Side-chain replacements in a minibinder against SKP1-like protein 15

The target was SKP1-like protein 15 from Pentapetalae, or possibly one domain of it: MSSNKIVLTSSDGESFQVEEVVARKLQIVKHLLEDDCVINEIPLQNVTGNILSIVLEYCKKHVDDVVDDDASEEPKKKKPDDEAKQNLDAWDAEFMKNIDMETIFKLILAANYLNVEGLLGLTCQTVADYIKDKTPEEVRELFNIENDFTHEEEEEAIRKENAWAFEADTKHEDPKP

The starting binder was: QPDEEDLAAIDLIVDAFERAFKGEWRRIRSSGDSGSDEAVAEFRSVRLPLLVLLRRERERYRERLRQ

Computed backbone of the complex, before any changes:
């Protein structure tokens, strides 16, 4: 398949030449290309070259692992087989394994600015997996967070702020008074 | 230090965790029979306090920026 090259320039001036299909994974870029403008070079103001290189590595992998059916030229409701999804999940896990937490926070911001939904979910899930089995006190210690809750205040906040997780207990059998 | 960048990151993290944990909750409720009472108890006792902690930290940054 022919591929046009797009030059993406980071906020600190580093340039990346990538295939158009990879660049389109960045929704900001996709919108620019869809406006019928002749665009070969796109500056990206809110992401450094170091971070952009990591984002593009993710985008390249997530383009090449999905076999698009070119016979229709439209996105099909195709479902990757279980082996392809397992391979992509394993790659994602290895990809994140070597990225420190400070860089993950920068990737969260970059994925949001560039609207790379898969990367945003992956990076946020990585932070969640890191802390999911820790107590709030352990997390406060890891991140130097002050605790200003009493036990009663914390319990009330849990129930009030997350009512959706308690709705099944009172869902539909109580008549209104 | 730029508290605005920290607040932006915390906002994104809180929103993403809320989406991820709501997805986990839906899976727990739809599976029904895989030790669901234990999974519900763990979700409520471990995951939800983390959301509260993150939302509290977000509010601290918002308060500092108002001052």

Nothing was tested at the bench, so all structures and effects on binding described here are predictions.

The first variant carried Arg19→His and Trp25→Tyr in the binder's first helix, and it underperformed the starting design, its parent, in silico. Arg19 had only grazed the target's Leu120, whereas Trp25 had rested against its Trp164 and Ala165. The smaller tyrosine ring may have covered that surface less well, but the variant could not be placed reliably on the target.

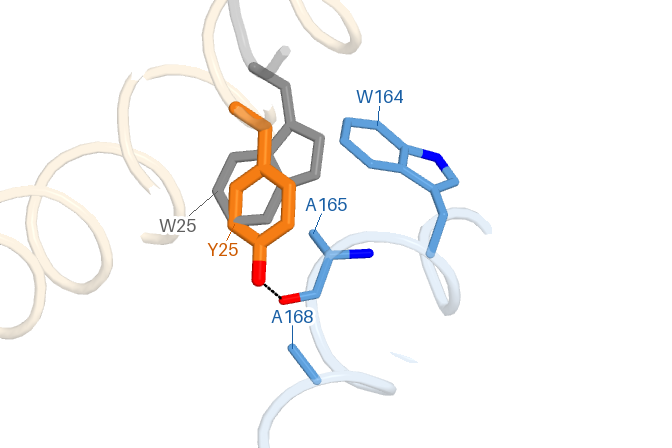
Trp25→Tyr beside the target's Trp164, Ala165 and Ala168, with the old side chain in gray, the new one in orange and target residues in blue. These views use one predicted model apiece and draw its polar contacts as dashes; a bond that most other predictions lack is treated as absent in the text.

Leu48→Ile with Arg55→Lys, both in the second helix, ranked far lower. Leu48 had nestled among the target's Ile158, Asn162, Trp164, Ala165 and Phe166, while Arg55 had formed a salt bridge to its Glu161 and a hydrogen bond to Asn162. No dependable complex emerged. Although conservative, isoleucine branches closer to the backbone and lysine offers fewer hydrogen bonds, and either difference could have mattered.

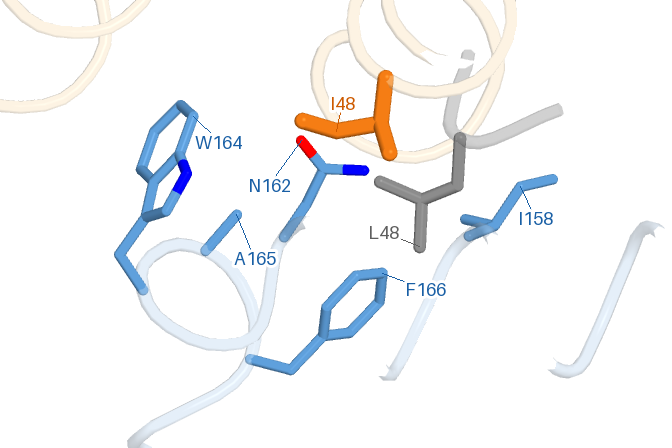
Leu48→Ile with the target's Ile158, Asn162, Trp164, Ala165 and Phe166.

The calculation disfavored Ala9→Gly with Arg56→Gly. Position 9 kept only a faint touch on the target's Leu109, and position 56 lost its salt bridge to Asp148 and its packing against Phe149. New contacts from the binder's Val46 to Ile131 and Leu50 to Phe143 apparently did not compensate. Glycine may also have loosened both helices.

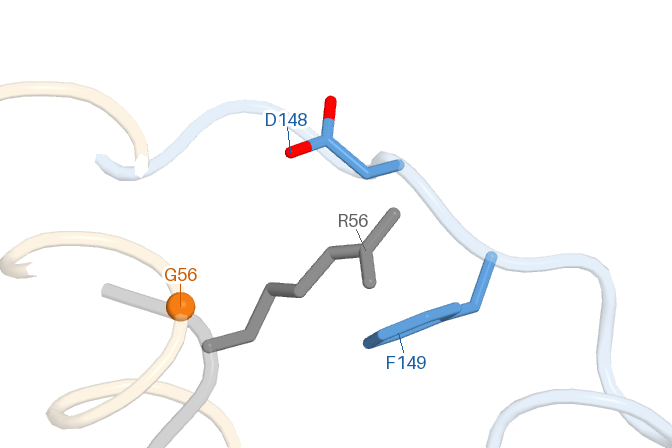
Arg56→Gly near the target's Asp148 and Phe149.

A variant with Ala20→His and Leu53→Thr was much less likely to bind, by the model. Ala20 had made no lasting contact, but Leu53 had lain against the target's Pro136, Val139 and Arg140. The binder's position became uncertain, so a polar threonine on this largely nonpolar patch and crowding by histidine both remained possible causes.

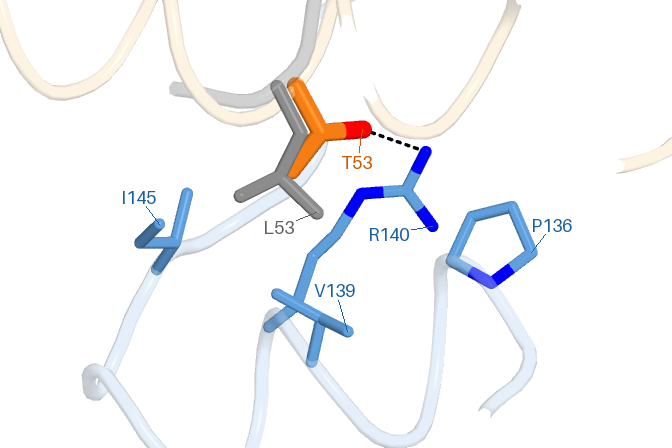
Leu53→Thr with the target's Pro136, Val139, Arg140 and Ile145.

Together, Arg19→Glu, Trp25→Met and Leu50→Ile were predicted to be severely damaging. They reversed a charge near the target's Leu120, removed the ring lying on Trp164 and Ala165, and reshaped a side chain touching Ile131. Loss of the ring was a plausible cause, though no trustworthy pose was available to support this.

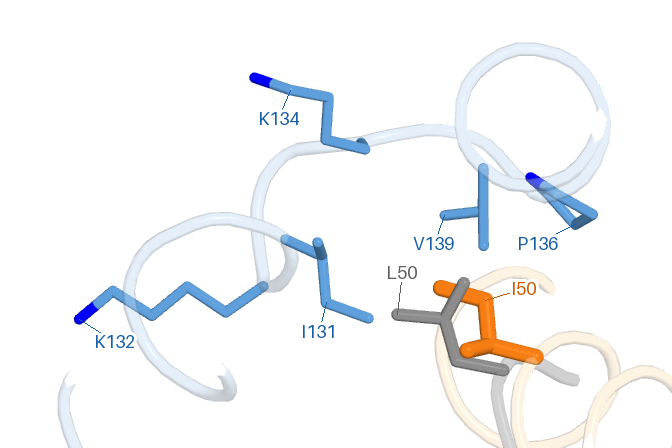
Leu50→Ile near the target's Ile131, Lys132, Pro136 and Val139.

The single replacement Val46→Asp ranked far below the parent. Valine had merely brushed the target's Lys132, and the variant had no well-defined pose, so contacts did not explain the loss. Aspartate is poor at forming helices, and its charge may have been unwelcome near the target's Asp133.

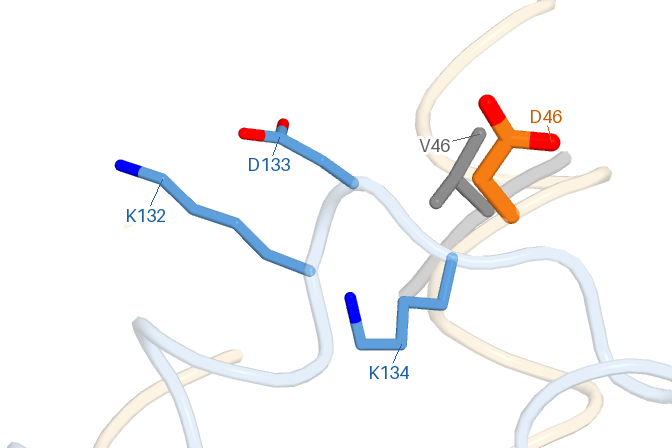
Val46→Asp beside the target's Lys132, Asp133 and Lys134.

Combining Ala9→Asp, Ile13→Phe and Phe17→Leu was strongly disfavored by the calculation. Along the binder's first helix, Ala9 had met the target's Leu109, Ile13 its Phe105, and Phe17 its Val127, Ala128 and Ile131. Adding a charge and redistributing bulk probably spoiled the fit to this hydrophobic surface, although the new arrangement could not be resolved.

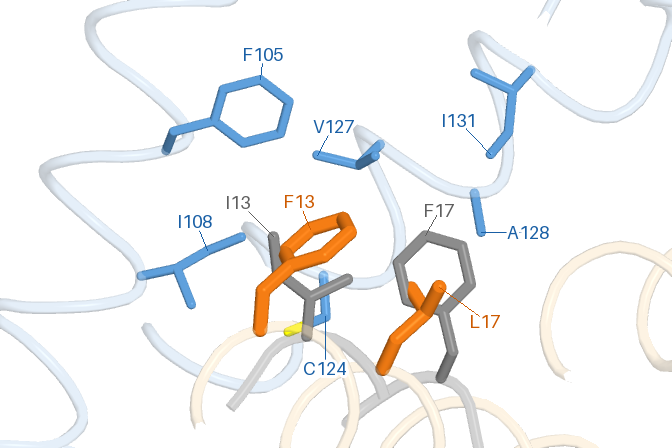
Phe17→Leu and Ile13→Phe with the target's Phe105, Val127, Ala128 and Ile131.

With Arg47→Phe and Arg60→Leu, the design underperformed in silico. Arg47 had been in slight contact with the target's Lys132, while Arg60 had bonded to the backbone of Glu146 and paired with Asp148. The pose was unreliable, but leucine could supply neither of Arg60's polar interactions with this acidic loop.

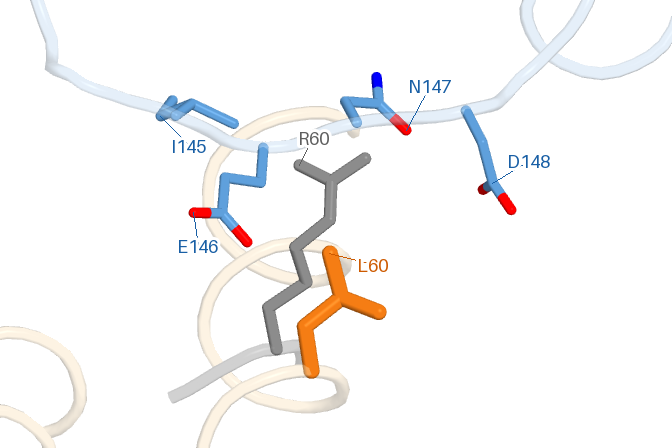
Arg60→Leu along the target loop from Ile145 to Asp148.

Ala9→Leu alone was predicted to be tolerated, ranking about level with the parent. The longer side chain kept the contact with the target's Leu109 and also reached Phe105 and Ile108. The site evidently had room, but the extra packing brought no clear gain and the replacement was not retained.

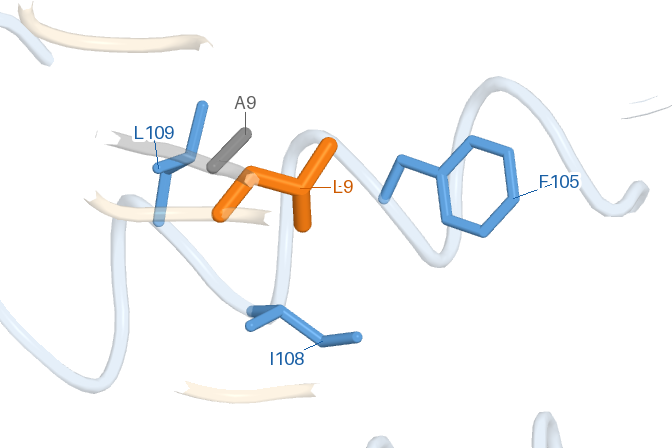
Ala9→Leu among the target's Phe105, Ile108 and Leu109.

Arg19→Asn, Leu48→Ile and Leu53→His together ranked far lower. Besides altering the marginal contact with the target's Leu120, they changed the leucines that had packed around Ile158 and Pro136, and no credible complex was obtained. The recurrence of Ile48 in a large loss cast suspicion on it, although a polar histidine at 53 could also have been responsible.

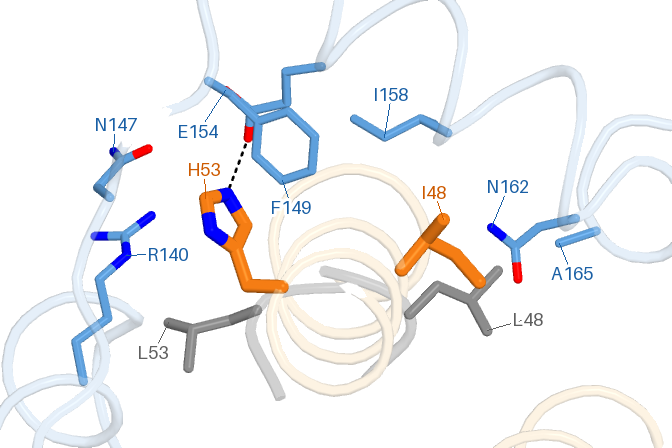
Leu48→Ile and Leu53→His with the target's Arg140, Phe149, Ile158 and Asn162.

The model judged a variant bearing Leu12→Met, Arg29→Met and Leu48→Phe far less likely to bind. Leu12 had packed against the target's Ile108, Leu109 and Asn112, and Arg29 had skimmed Ala168. Phenylalanine may have been too bulky for the site Leu48 had filled between Ile158 and Phe166, but the uncertain pose left this unconfirmed.

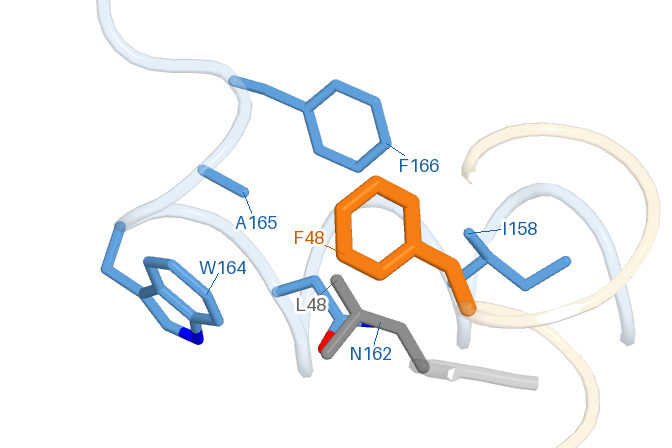
Leu48→Phe with the target's Ile158, Asn162, Trp164 and Phe166.

Val46→Gln with Leu50→Ile outperformed the starting design in silico and became the parent. Gln46 lightly touched the target's Thr135 and Pro136 instead of Lys132, and position 50 shifted from Ile131 to Pro136 and Val139. The binder's Arg47 gained a hydrogen bond to the backbone of Lys132, and its Pro49 reached Pro136, suggesting that the second helix had settled more closely. Neither replacement could be credited alone, but Ile50 was not inherently harmful, and position 46 accepted a neutral polar residue.

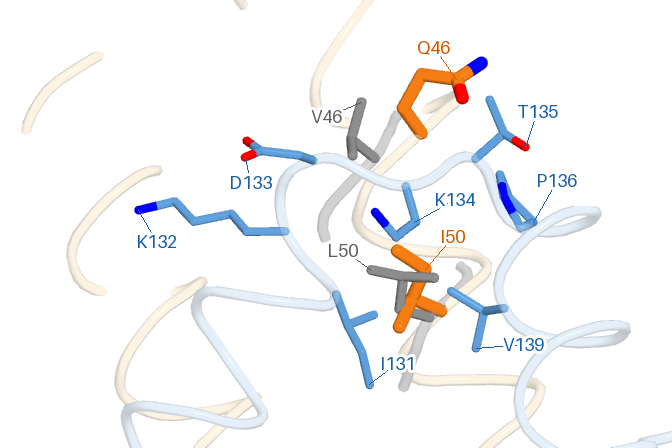
Leu50→Ile and Val46→Gln beside the target's Ile131, Lys132, Thr135, Pro136 and Val139.

Leu48→Glu with Pro49→Ser was predicted to be highly damaging, and the binder could no longer be located with confidence. Glutamate would have brought a charge into the mostly hydrophobic site formed by the target's Ile158, Trp164 and Phe166. Serine removed the proline ring that had touched Pro136 and Ile158, and may have changed the shape of the helix.

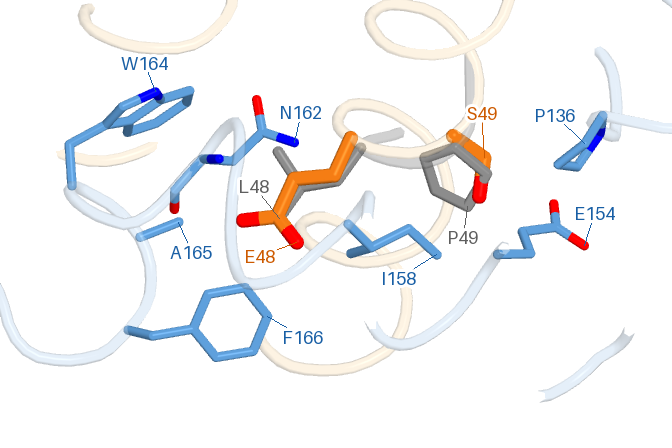
Leu48→Glu and Pro49→Ser, overlaid on the parent's pose, with the target's Pro136, Ile158, Trp164 and Phe166.

Ala9→Leu, now made in the parent containing Gln46 and Ile50, ranked higher and was carried forward. As before, leucine extended the contact from the target's Leu109 to Phe105 and Ile108. These contacts did not explain why the outcome differed, though the added packing may have counted for more once the second helix had shifted.

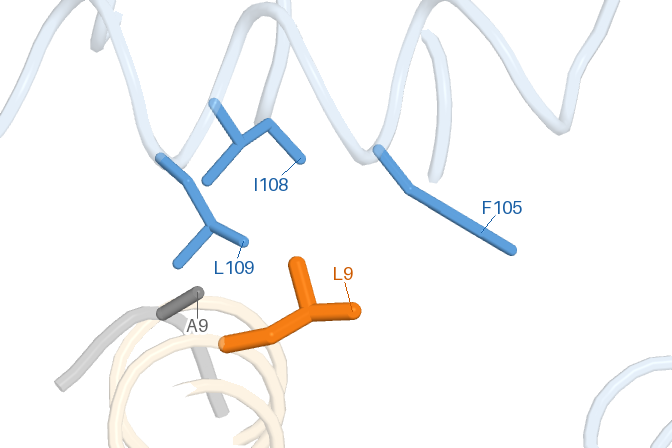
Ala9→Leu with the target's Phe105, Ile108 and Leu109.

The calculation favored Phe21→Leu with Lys22→Arg, and both were kept. Position 21 moved from the target's Ile131 to Lys132, while Arg22 lay against Trp164 as lysine had. The binder's Phe17 exchanged Val127 for Lys132, Ile13 took up Val127, and Glu24 formed a salt bridge to Lys132, although Leu48 lost Ala165. The benefit may have come from this broader repacking.

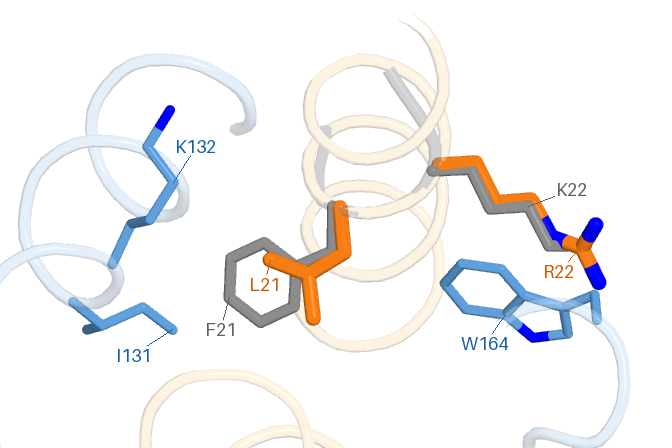
Phe21→Leu and Lys22→Arg with the target's Ile131, Lys132 and Trp164.

Phe43→Trp left the ranking essentially unchanged and was not adopted. The larger ring added the target's Ala165 to the existing contact with Trp164. The binder's Leu48 also regained Ala165, and its Arg27 no longer lay close to the like-charged Lys132. Despite these apparent gains, either aromatic residue seemed adequate.

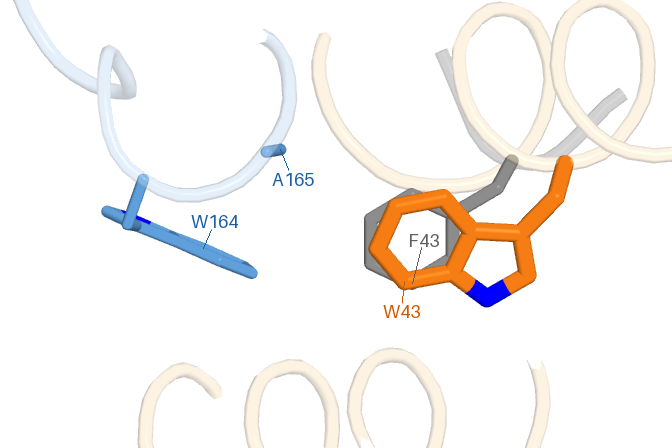
Phe43→Trp beside the target's Trp164 and Ala165.

Asp6→His, Leu12→Asn and Leu53→Val were jointly predicted to be advantageous and gave a new parent. His6 grazed the target's Phe143, where aspartate had made no steady contact. Asn12 retained Leu120 but gave up Ile108 and Asn112, while Val53 kept Pro136 and Arg140 and added Ile145. The binder's Leu9 and Ile10 gained Phe143 and its Arg47 paired with Asp133, whereas the Leu9–Leu109, Ile13–Phe105 and Glu24–Lys132 contacts disappeared. Valine resembles threonine in shape but lacks the hydroxyl, which may have suited this patch, though neither was tried alone.

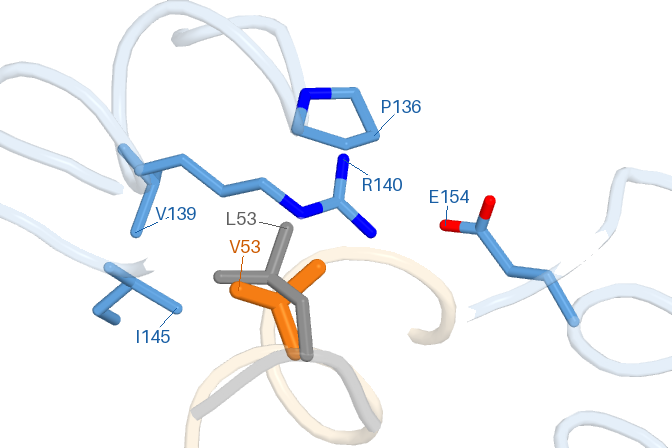
Leu53→Val with the target's Pro136, Val139, Arg140 and Ile145.

Arg56→Met with Glu57→Asp was less likely to bind, by the model, and was set aside. Met56 packed against the target's Phe149, Glu154 and Ala157 but lost the salt bridge to Asp148. Asp57 kept Ile145 and gained a salt bridge to Arg140. Elsewhere, the binder's His6 bonded to the backbone of Phe143, Ile10 reached Ile145 and Ile13 regained Phe105, but Leu9 and Ile10 left Phe143 and Arg22 left Trp164. As with Gly56, losing the pairing with Asp148 accompanied a decline, suggesting that it mattered.

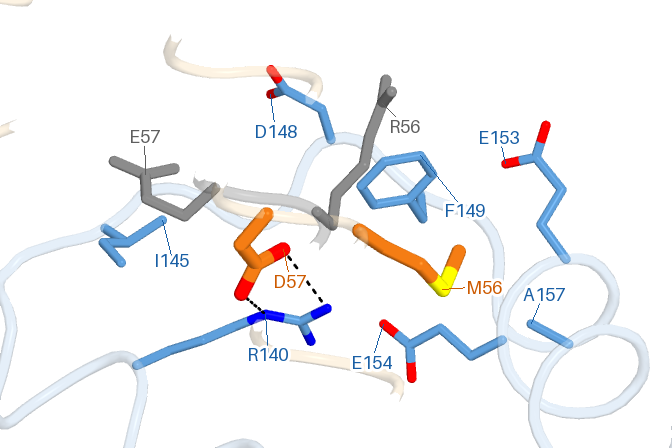
Arg56→Met and Glu57→Asp with the target's Arg140, Ile145, Asp148, Phe149, Glu154 and Ala157.

The best design therefore carried His6, Leu9, Asn12, Leu21, Arg22, Gln46, Ile50 and Val53. It ranked far above the starting binder, and its interface was predicted with confidence.

Its sequence was: QPDEEHLALIDNIVDAFERALRGEWRRIRSSGDSGSDEAVAEFRSQRLPILVVLRRERERYRERLRQ

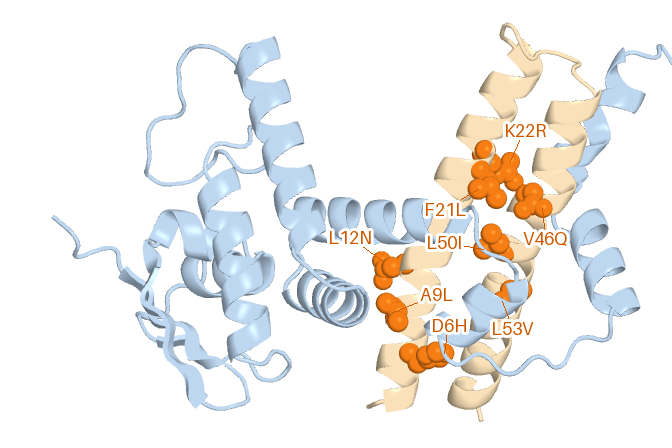
The final complex, with the target in pale blue, the binder in pale orange and side chains that differ from the start as orange spheres.

Overall, the predictions favored a hydrophobic binder face bordered by arginines. On the first helix, aliphatic residues at 9, 10 and 13 and Phe17 covered the target's Phe105, Ile108, Val127, Ile131 and Phe143, while position 12 could be polar. Trp25 and an aromatic residue at 43 met the target's Trp164. On the second helix, Leu48, Pro49 and Val52 surrounded its Ile158, and Ile50 and Val53 suited the surface from Ile131 to Ile145. The binder's Arg47, Arg55, Arg56 and Arg60 paired with the target's Asp133, Glu161, Asp148 and Glu146, respectively.

The calculations argued against aspartate at binder position 46. They also cautioned against replacing Leu48 or Trp25, making position 53 polar, or removing the arginines at 55, 56 and 60, although that evidence came only from combined replacements. They favored nonpolar side chains that fitted the core of the interface and positive charges facing the target's acidic rim, and did not reliably reward added contact alone.